# Fitting a minibinder to the loops of a HAD family hydrolase

How can a small protein grip a surface made largely of loops, where aromatic rings, backbone hydrogen-bonding groups and positive charges lie side by side? It has to cover the oily parts without cutting the polar ones off from both water and partners. This site, on a HAD family hydrolase from Oxalobacteraceae, poses that problem for a 72-residue minibinder.

Target sequence, possibly one domain of the protein: MLLFLDIDGVLHPHVVYDQGLLLTHRPALEAVLRALPVVDIVISSTWRTTRTLAELRALFSEDIAPRIVSVTPQWTEVQGDDSWGTYVRQSEIEAWLRANGRPWEEWVALDDQPALFRPFCKNLVRTCAETGLDEATCVTLLERLKPQN

Starting binder: GREEEVERLKELYEKAILVVLDLKTGEPRVLARPITREELEELIRLVEKYPEEMLGSTEYFWEVYLKVVARQ

Modelled complex:
């Protein structure tokens, strides 16, 4: 089971006017991840375009950081069109799965931007962009990440 | 049966509705692709019959799509 994790609109509101709000929902996400120790994390966020994997890991608690195993490729690496993106985040996720020999693995994306995913994508757990991760979404995420026996 | 109709719903939805991201601005747009009147009528009927398939983003894009089509 893999979690493809966005940051803006997930770990904090998509627009942050107060820098003290950055990563304000990290403790809630980490509580879910601690309950499900078999889940590994791949960063799908635009934060991956300006930060190394080591820098992305440093955003998390010491017990969670090693579970952040990779980042997704960027759209420009997956597709040749630089004017339009079609389901950009899902395309990046699926390219990562193929490149890592895991195209049949169960996965969940936690993301606030439904336009980045195909319609009827069962893998998307959507947050509210204005608030980020909330308690109801944490319950949904826990249910979706649980093993099927 | 239900499985075939849900599959048809998804097929028609994806034929009719394209969501693109403007890579310059980061803004999503809902585009209405050409479909026949019969296809649109079938899509509307299937959406009404299977509301459980119209969750979250799929419902949102459907509502935007209907506004786009109504302006044409």
């Amino acid at each position: 089971m893999l979690l493809f994790l966005d940051i803006d609109g997930v770990l904090h509101p998509h627009v942050v006017y107060d820098q003290g709000l950055l990563l304000t929902h990290r403790p809630a996400l980490e509580a879910v991840l601690r309950a499900l120790p078999v889940v590994d994390i791949v960063i799908s966020s635009t934060w991956r375009t300006t930060r190394t994997l080591a820098e992305l890991r440093a955003l998390f608690s010491e017990d969670i950081a090693p579970r952040i195993v990779s980042v997704t490729p960027q759209w420009t690496e997956v597709q040749g069109d630089d004017s339009w993106g079609t389901y950009v985040r899902q395309s990046e996720i699926e390219a990562w799965l193929r490149a890592n020999g895991r195209p049949w693995e169960e996965w969940v994306a936690l993301d606030d931007q439904p336009a980045l995913f195909r319609p009827f994508c069962k893998n998307l757990v959507r947050t509210c962009a204005e608030t980020g991760l909330d308690e109801a979404t944490c319950v949904t995420l826990l249910e979706r990440l649980k093993p099927q026996n | 049966g239900r499985e075939e109709e849900v599959e048809r719903l998804k097929e028609l939805y994806e034929k009719a509705i394209l969501v693109v991201l403007d890579l310059k601005t980061g803004e999503p747009r809902v585009l209405a692709r050409p479909i026949t009147r019969e296809e649109l009528e079938e899509l509307i009927r299937l959406v009404e019959k299977y509301p459980e398939e119209m969750l979250g983003s799929t419902e949102y894009f459907w509502e935007v799509y209907l506004k786009v089509v109504a302006r044409q």

Structures here are computed, and each change's effect is inferred from the modelled interface rather than measured.

At the start, the binder's first helix lies against target R118, P119 and F120. Its first strand and the following loop run along target residues 82 to 88, while its third helix meets target P114, A115 and F120. Every change is made in the binder, and each candidate is compared with the parent sequence, meaning the best design so far.

## 1. K10→I

What does K10→I, in the first helix, do to binding?

Prediction: The change is predicted to weaken binding. Lysine rests against target F120, but the isoleucine candidate cannot be placed reliably on the target. A more hydrophobic side chain beside that ring is apparently not enough.

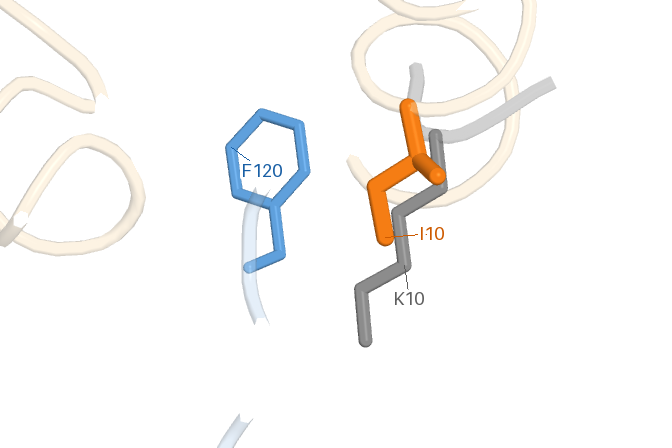
K10→I beside target F120, with the old side chain in gray, the new one in orange and the target in blue. Only one of the repeated predictions is pictured each time, with dashes for its possible hydrogen bonds; the text follows the consensus of the predictions, so the two can differ.

## 2. L23→P and S57→Y

How does the binder fare with L23→P in the loop and S57→Y in the third helix?

Prediction: It is predicted to bind more weakly. L23 lies along target residues 82 to 85 and shares a backbone hydrogen bond with S83, while binder S57 touches target P114. The new arrangement is uncertain. Proline's missing amide hydrogen or tyrosine's bulk could be responsible.

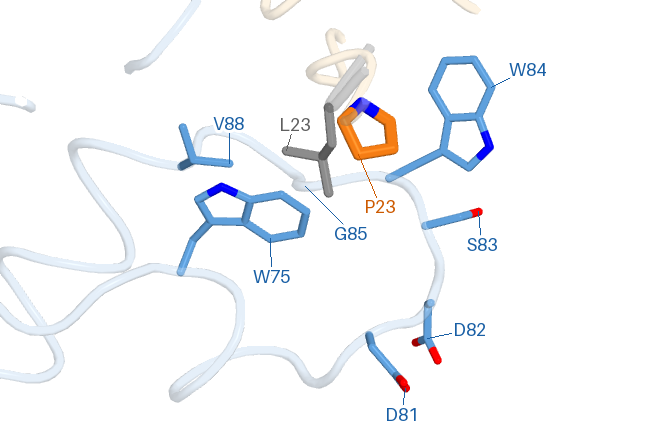
L23→P with target W75, D81 to G85, and V88.

## 3. L9→K and L23→V

What follows when L9→K in the first helix accompanies L23→V?

Prediction: Much weaker binding is predicted. L9 only grazes target F120, whereas L23 sits against the target loop around W84. No dependable pose emerges. Lysine brings positive charge toward a basic region and valine shortens the loop side chain, so either may contribute.

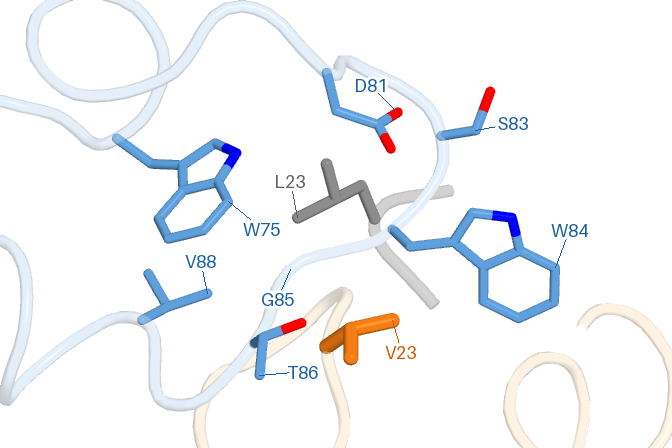
L23→V, with the candidate laid onto the parent's pose, near target W75 and S83 to T86.

## 4. K10→R, V20→A and L23→Y

Do K10→R, V20→A in the first strand and L23→Y together help or hurt?

Prediction: They are predicted to weaken binding. In the parent sequence, K10 touches target F120, and both V20 and L23 touch target W84. Alanine offers that tryptophan less surface, but with three changes and no trustworthy pose, the cause stays open.

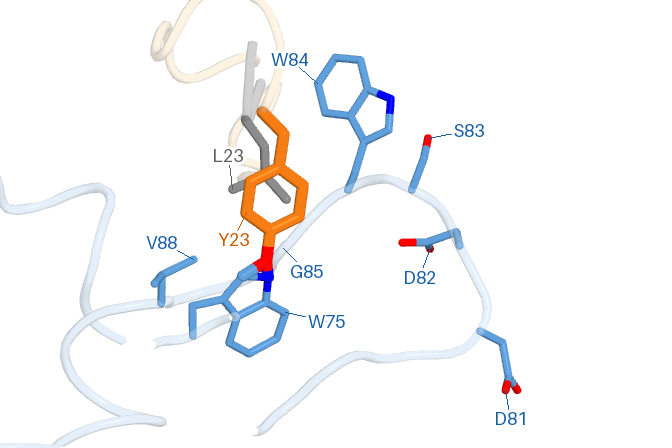
L23→Y among target W75, D81 to G85, and V88.

## 5. K10→S

What happens when K10→S puts a small polar residue in the first helix?

Prediction: This candidate is predicted to bind more weakly. Its position on the target is unresolved. Serine lacks the long carbon chain that lysine lays against target F120, which may account for the loss.

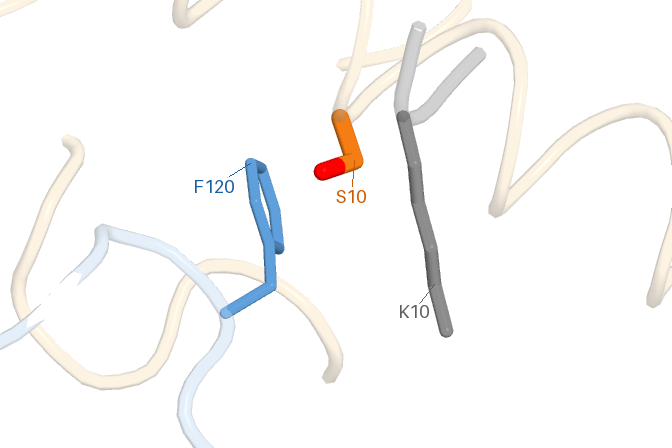
K10→S next to target F120.

## 6. I17→F and D22→Q

How do I17→F and D22→Q, both in the first strand, affect binding?

Prediction: The pair is predicted to weaken it. I17 only brushes target Y87, as D22 does target S83. Such light contacts do not explain the result, and the candidate gives no reliable structure for comparison.

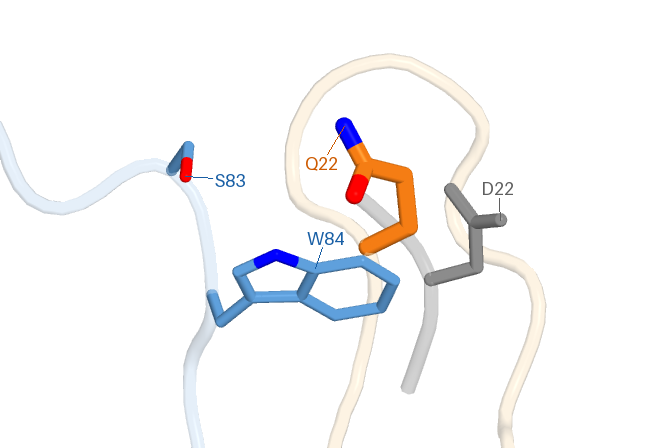
D22→Q beside target S83 and W84.

## 7. L21→M and L23→R

What comes of combining L21→M in the first strand with L23→R?

Prediction: Weaker binding is expected. L21 pairs its backbone with target G85 and nestles against target V88 and L116, while L23 covers the neighboring target loop. The new contacts are uncertain. Both replacements are more flexible and one is charged, so they may fit less snugly.

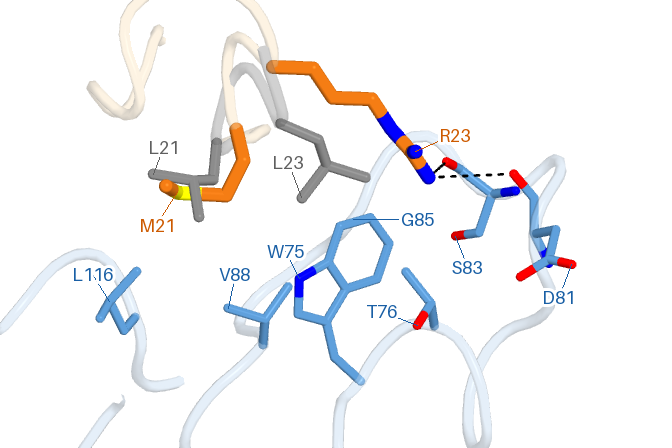
L21→M and L23→R with target residues including W75, S83, G85, V88 and L116.

## 8. L21→E

What is the effect of making the strand more acidic with L21→E?

Prediction: Glutamate is predicted to weaken binding. The candidate finds no convincing placement. Since leucine sits against the nonpolar target residues V88 and L116, a carboxylate there would probably give up water without gaining a charged partner.

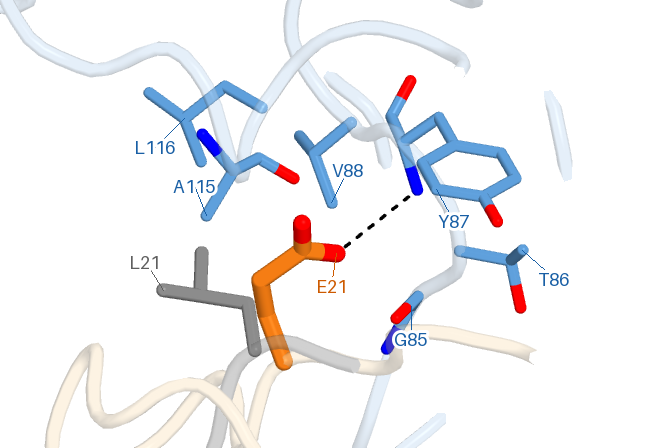
L21→E near target G85 to V88, A115 and L116.

## 9. V19→T

Does V19→T, which nearly preserves the shape of a strand residue, matter?

Prediction: It is predicted to weaken binding greatly. V19 hydrogen-bonds through its backbone to target Y87 and fits against Y87 and A115. Threonine swaps a methyl group for a hydroxyl that may be costly to bury, although no reliable pose confirms this.

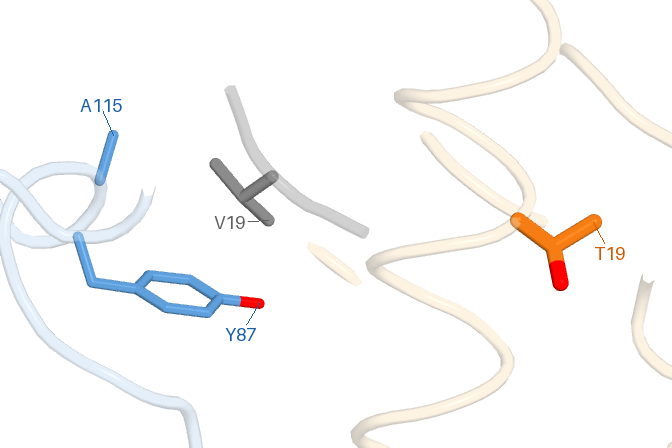
V19→T, with the candidate laid onto the parent's pose, beside target Y87 and A115.

## 10. I17→R

How does I17→R, a positive charge in the first strand, fare?

Prediction: The binder is predicted to hold more weakly. I17 has only glancing contact with target Y87, and the arginine's position is uncertain. Repulsion from nearby target R118 is possible, but the contacts do not establish it.

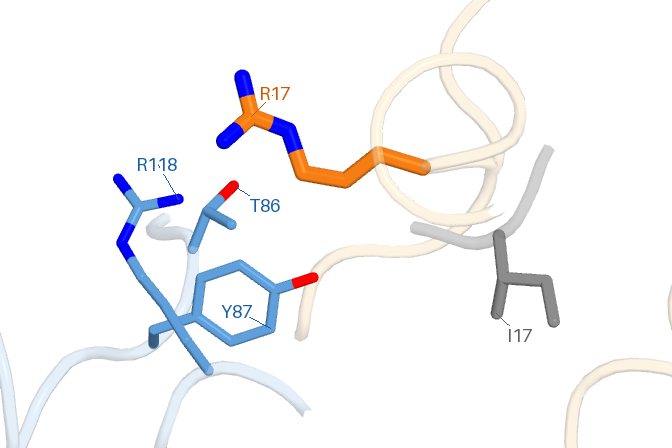
I17→R with target T86, Y87 and R118.

## 11. K10→E

What does reversing a charge with K10→E do?

Prediction: The reversal is predicted to strengthen binding. Glutamate keeps the contact with target F120 and adds a salt bridge to target K122. Isoleucine and serine also removed the positive charge yet fared worse, so the benefit likely comes from combining packing with an opposite charge. This candidate becomes the parent sequence.

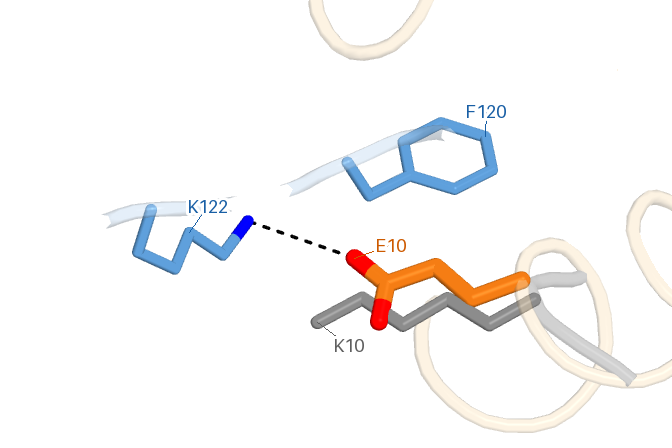
K10→E beside target F120 and K122.

## 12. L55→E

What about L55→E, in the loop before the third helix?

Prediction: Predicted binding is essentially unchanged. Neither leucine nor glutamate makes lasting contact with the target here, which probably explains the indifference. The parent sequence keeps L55.

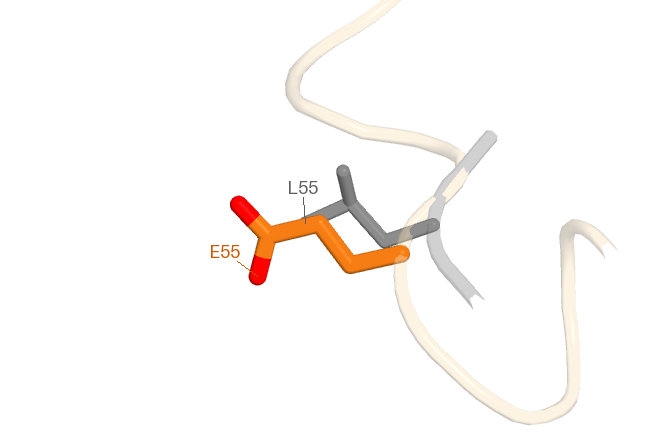
L55→E, with no target residue close enough to draw.

## 13. Y13→F and F61→Q

How does binding respond to Y13→F in the first helix and F61→Q in the third?

Prediction: The candidate is predicted to bind far more tightly. F13 keeps tyrosine's contacts with target P119 and F120, while position 61 moves from target A115 to P119. Binder S57 gains hydrogen bonds to the target backbone at P114 and F117, and binder V19 picks up packing against target Y87. The binder loses E10's salt bridge and M54's contact with target F120.

The helices may be settling into a better fit, though neither change can be credited alone. Both are carried forward.

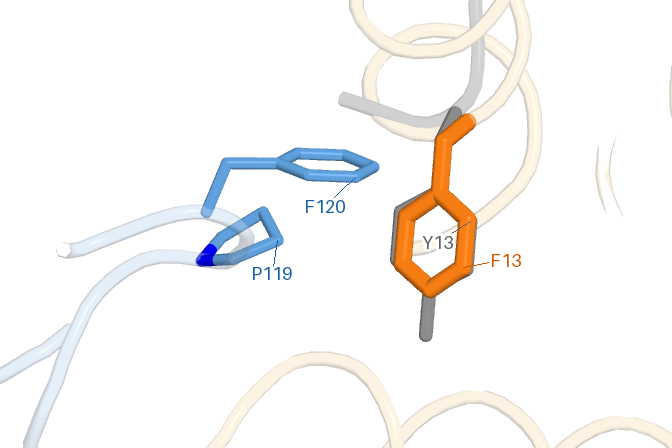
Y13→F against target P119 and F120.

## 14. E10→R, L18→R and L23→P

What results from E10→R, L18→R in the first strand and L23→P?

Prediction: Together they are predicted to weaken binding. R10 still touches target F120 but sits near the like charge of target K122. R18 hardly reaches target Y87, which leucine covered. P23 gives up leucine's contacts with target W75 and residues 82 to 85, including the backbone hydrogen bond, and binder L21 leaves target L116. Any of these could contribute.

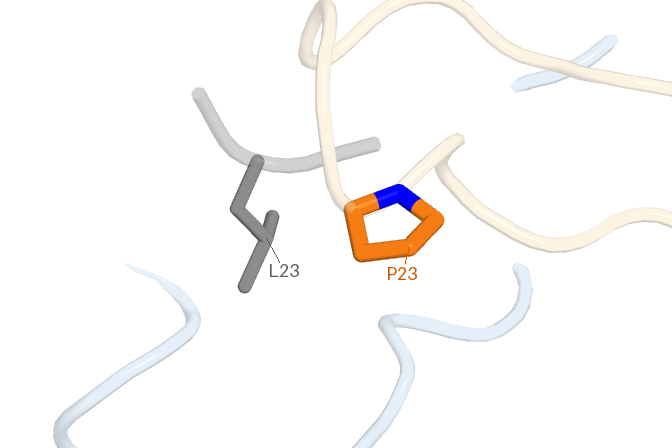
L23→P, with the old binder laid onto the new pose and no target residue near enough to draw.

## 15. L9→Y

Does adding a ring to the first helix with L9→Y help or hurt?

Prediction: Weaker binding is predicted. Tyrosine lies against target F120, as leucine does in the parent sequence, and binder S57 gains a hydrogen bond to the backbone of target R118. These contacts leave the decline unexplained.

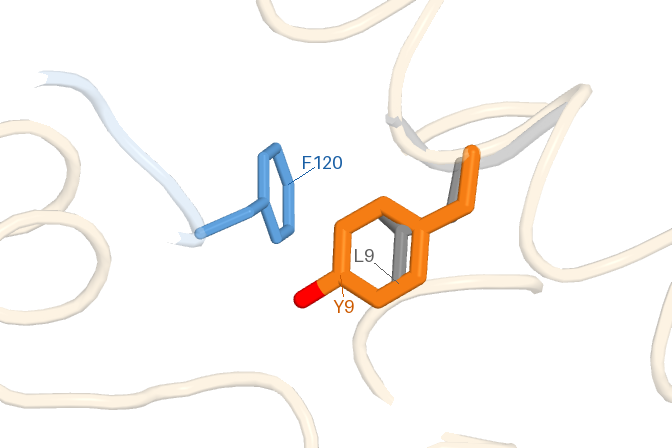
L9→Y next to target F120.

## 16. E14→Q, L21→R and E53→L

How do E14→Q in the first helix, L21→R in the strand and E53→L in a loop combine?

Prediction: They are predicted to weaken binding sharply. Q14 loses the salt bridge to target R118 and the contact with P119. R21 retains target G85 and V88 but loses L116, while L53 draws closer to target F120. Target Y87 also loses binder L18's packing and V19's hydrogen bond. Disruption at both helix and strand probably outweighs the added packing.

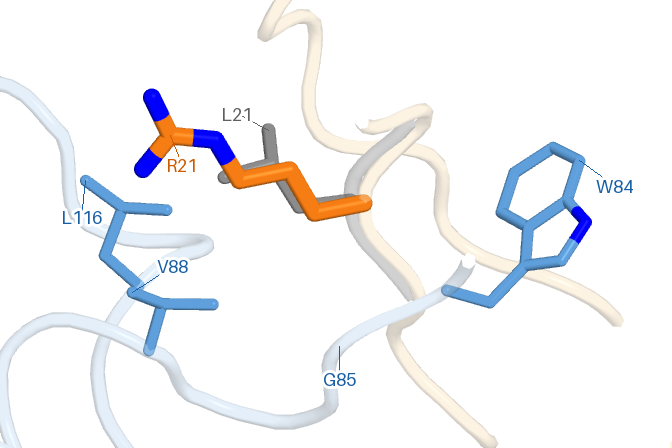
L21→R among target W84, G85, V88 and L116.

## 17. L9→Y, L23→P and L55→E

What happens when L9→Y, L23→P and L55→E arrive together?

Prediction: This candidate is predicted to bind more tightly. Y9 stays against target F120, and E55 forms a salt bridge to target R144 where leucine had no stable contact. P23 releases target W75 and residues 82 to 85, while binder L21 gains packing against target W75 and G85 and loses L116.

Earlier, L9→Y alone was unfavorable, L55→E alone was neutral, and L23→P appeared in losing combinations, so the effects seem to depend on context. The new salt bridge and L21's shift may offset the released loop. All three changes enter the parent sequence.

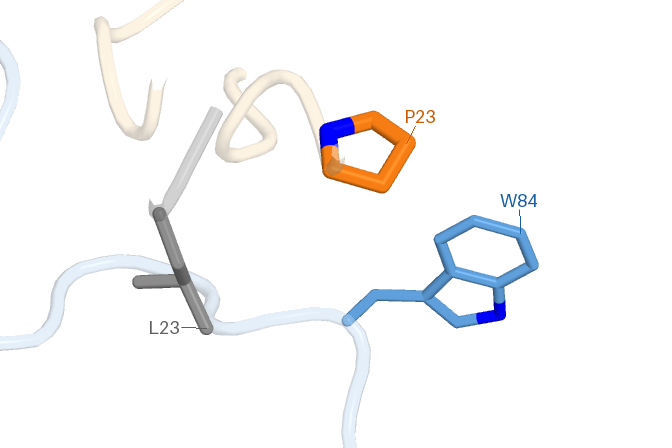
L23→P near target W84, with the old binder laid onto the new pose.

## 18. E14→S, P28→F and E53→D

What is the effect of E14→S, P28→F in the second strand and E53→D?

Prediction: Binding is predicted to be far weaker. In the parent sequence, E14 and E53 form salt bridges with target R118 and K122 respectively, and P28 touches target A115. The candidate cannot be positioned with confidence. The shorter side chains may forfeit those bridges, or phenylalanine may crowd the target.

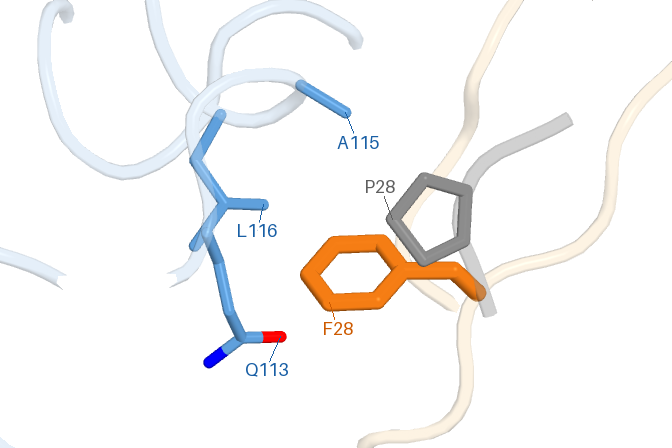
P28→F beside target Q113, A115 and L116.

## 19. F13→A

How does the binder respond to F13→A in the first helix?

Prediction: Alanine is predicted to weaken binding severely. F13 covers target P119 and F120, and without its ring no credible pose remains. A methyl group probably cannot fill the space that tyrosine and phenylalanine both occupied.

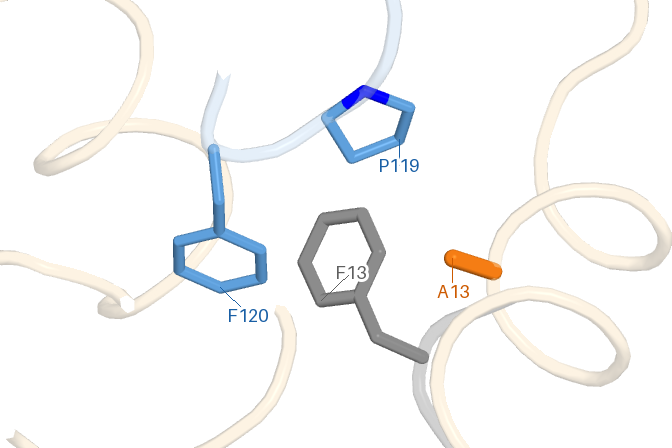
F13→A with target P119 and F120.

## What this target wants from a binder

Candidate 17 is the best design overall. It carries L9→Y, K10→E, Y13→F, L23→P, L55→E and F61→Q, has a confidently modelled interface, and is predicted to bind far more tightly than the starting binder.

Final binder: GREEEVERYEELFEKAILVVLDPKTGEPRVLARPITREELEELIRLVEKYPEEMEGSTEYQWEVYLKVVARQ

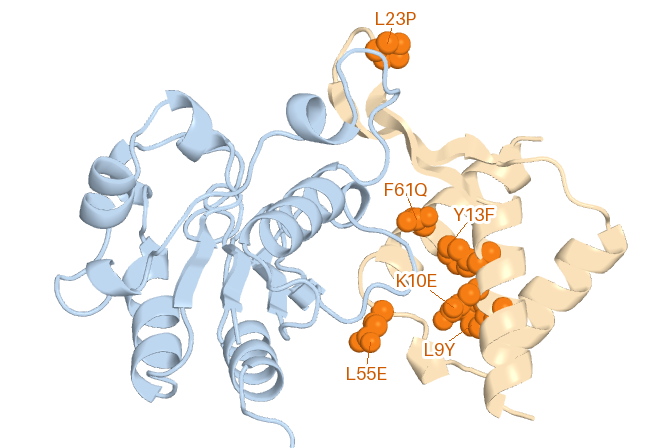
The final complex, with the target in pale blue, the binder in pale orange and side chains that differ from the start as orange spheres.

The predictions favor an aromatic ring at binder position 13 against target P119 and F120, with Y9, E10, E53 and T58 also surrounding F120. Along the first strand they favor nonpolar side chains: L18 and V19 at target Y87, and L21 at target W75 and V88. Backbone hydrogen bonds tie this strand to target G85 and Y87. In the third helix, small hydroxyl-bearing residues at 57 and 58 bond to the target backbone, while Q61 meets target P119.

Around this core, the predictions favor glutamates facing the target's positive charges: E14 with R118, E53 with K122 and E55 with R144. Glutamate is also the best residue tried at position 10, although its salt bridge does not persist.

They argue against removing the ring at 13, placing polar or charged side chains at 19 or 21, and setting a positive charge near target K122. Replacing E14 also looks risky, though it was only tried alongside other changes. Y9, P23 and E55 are favored as a set and should not be assumed to help separately.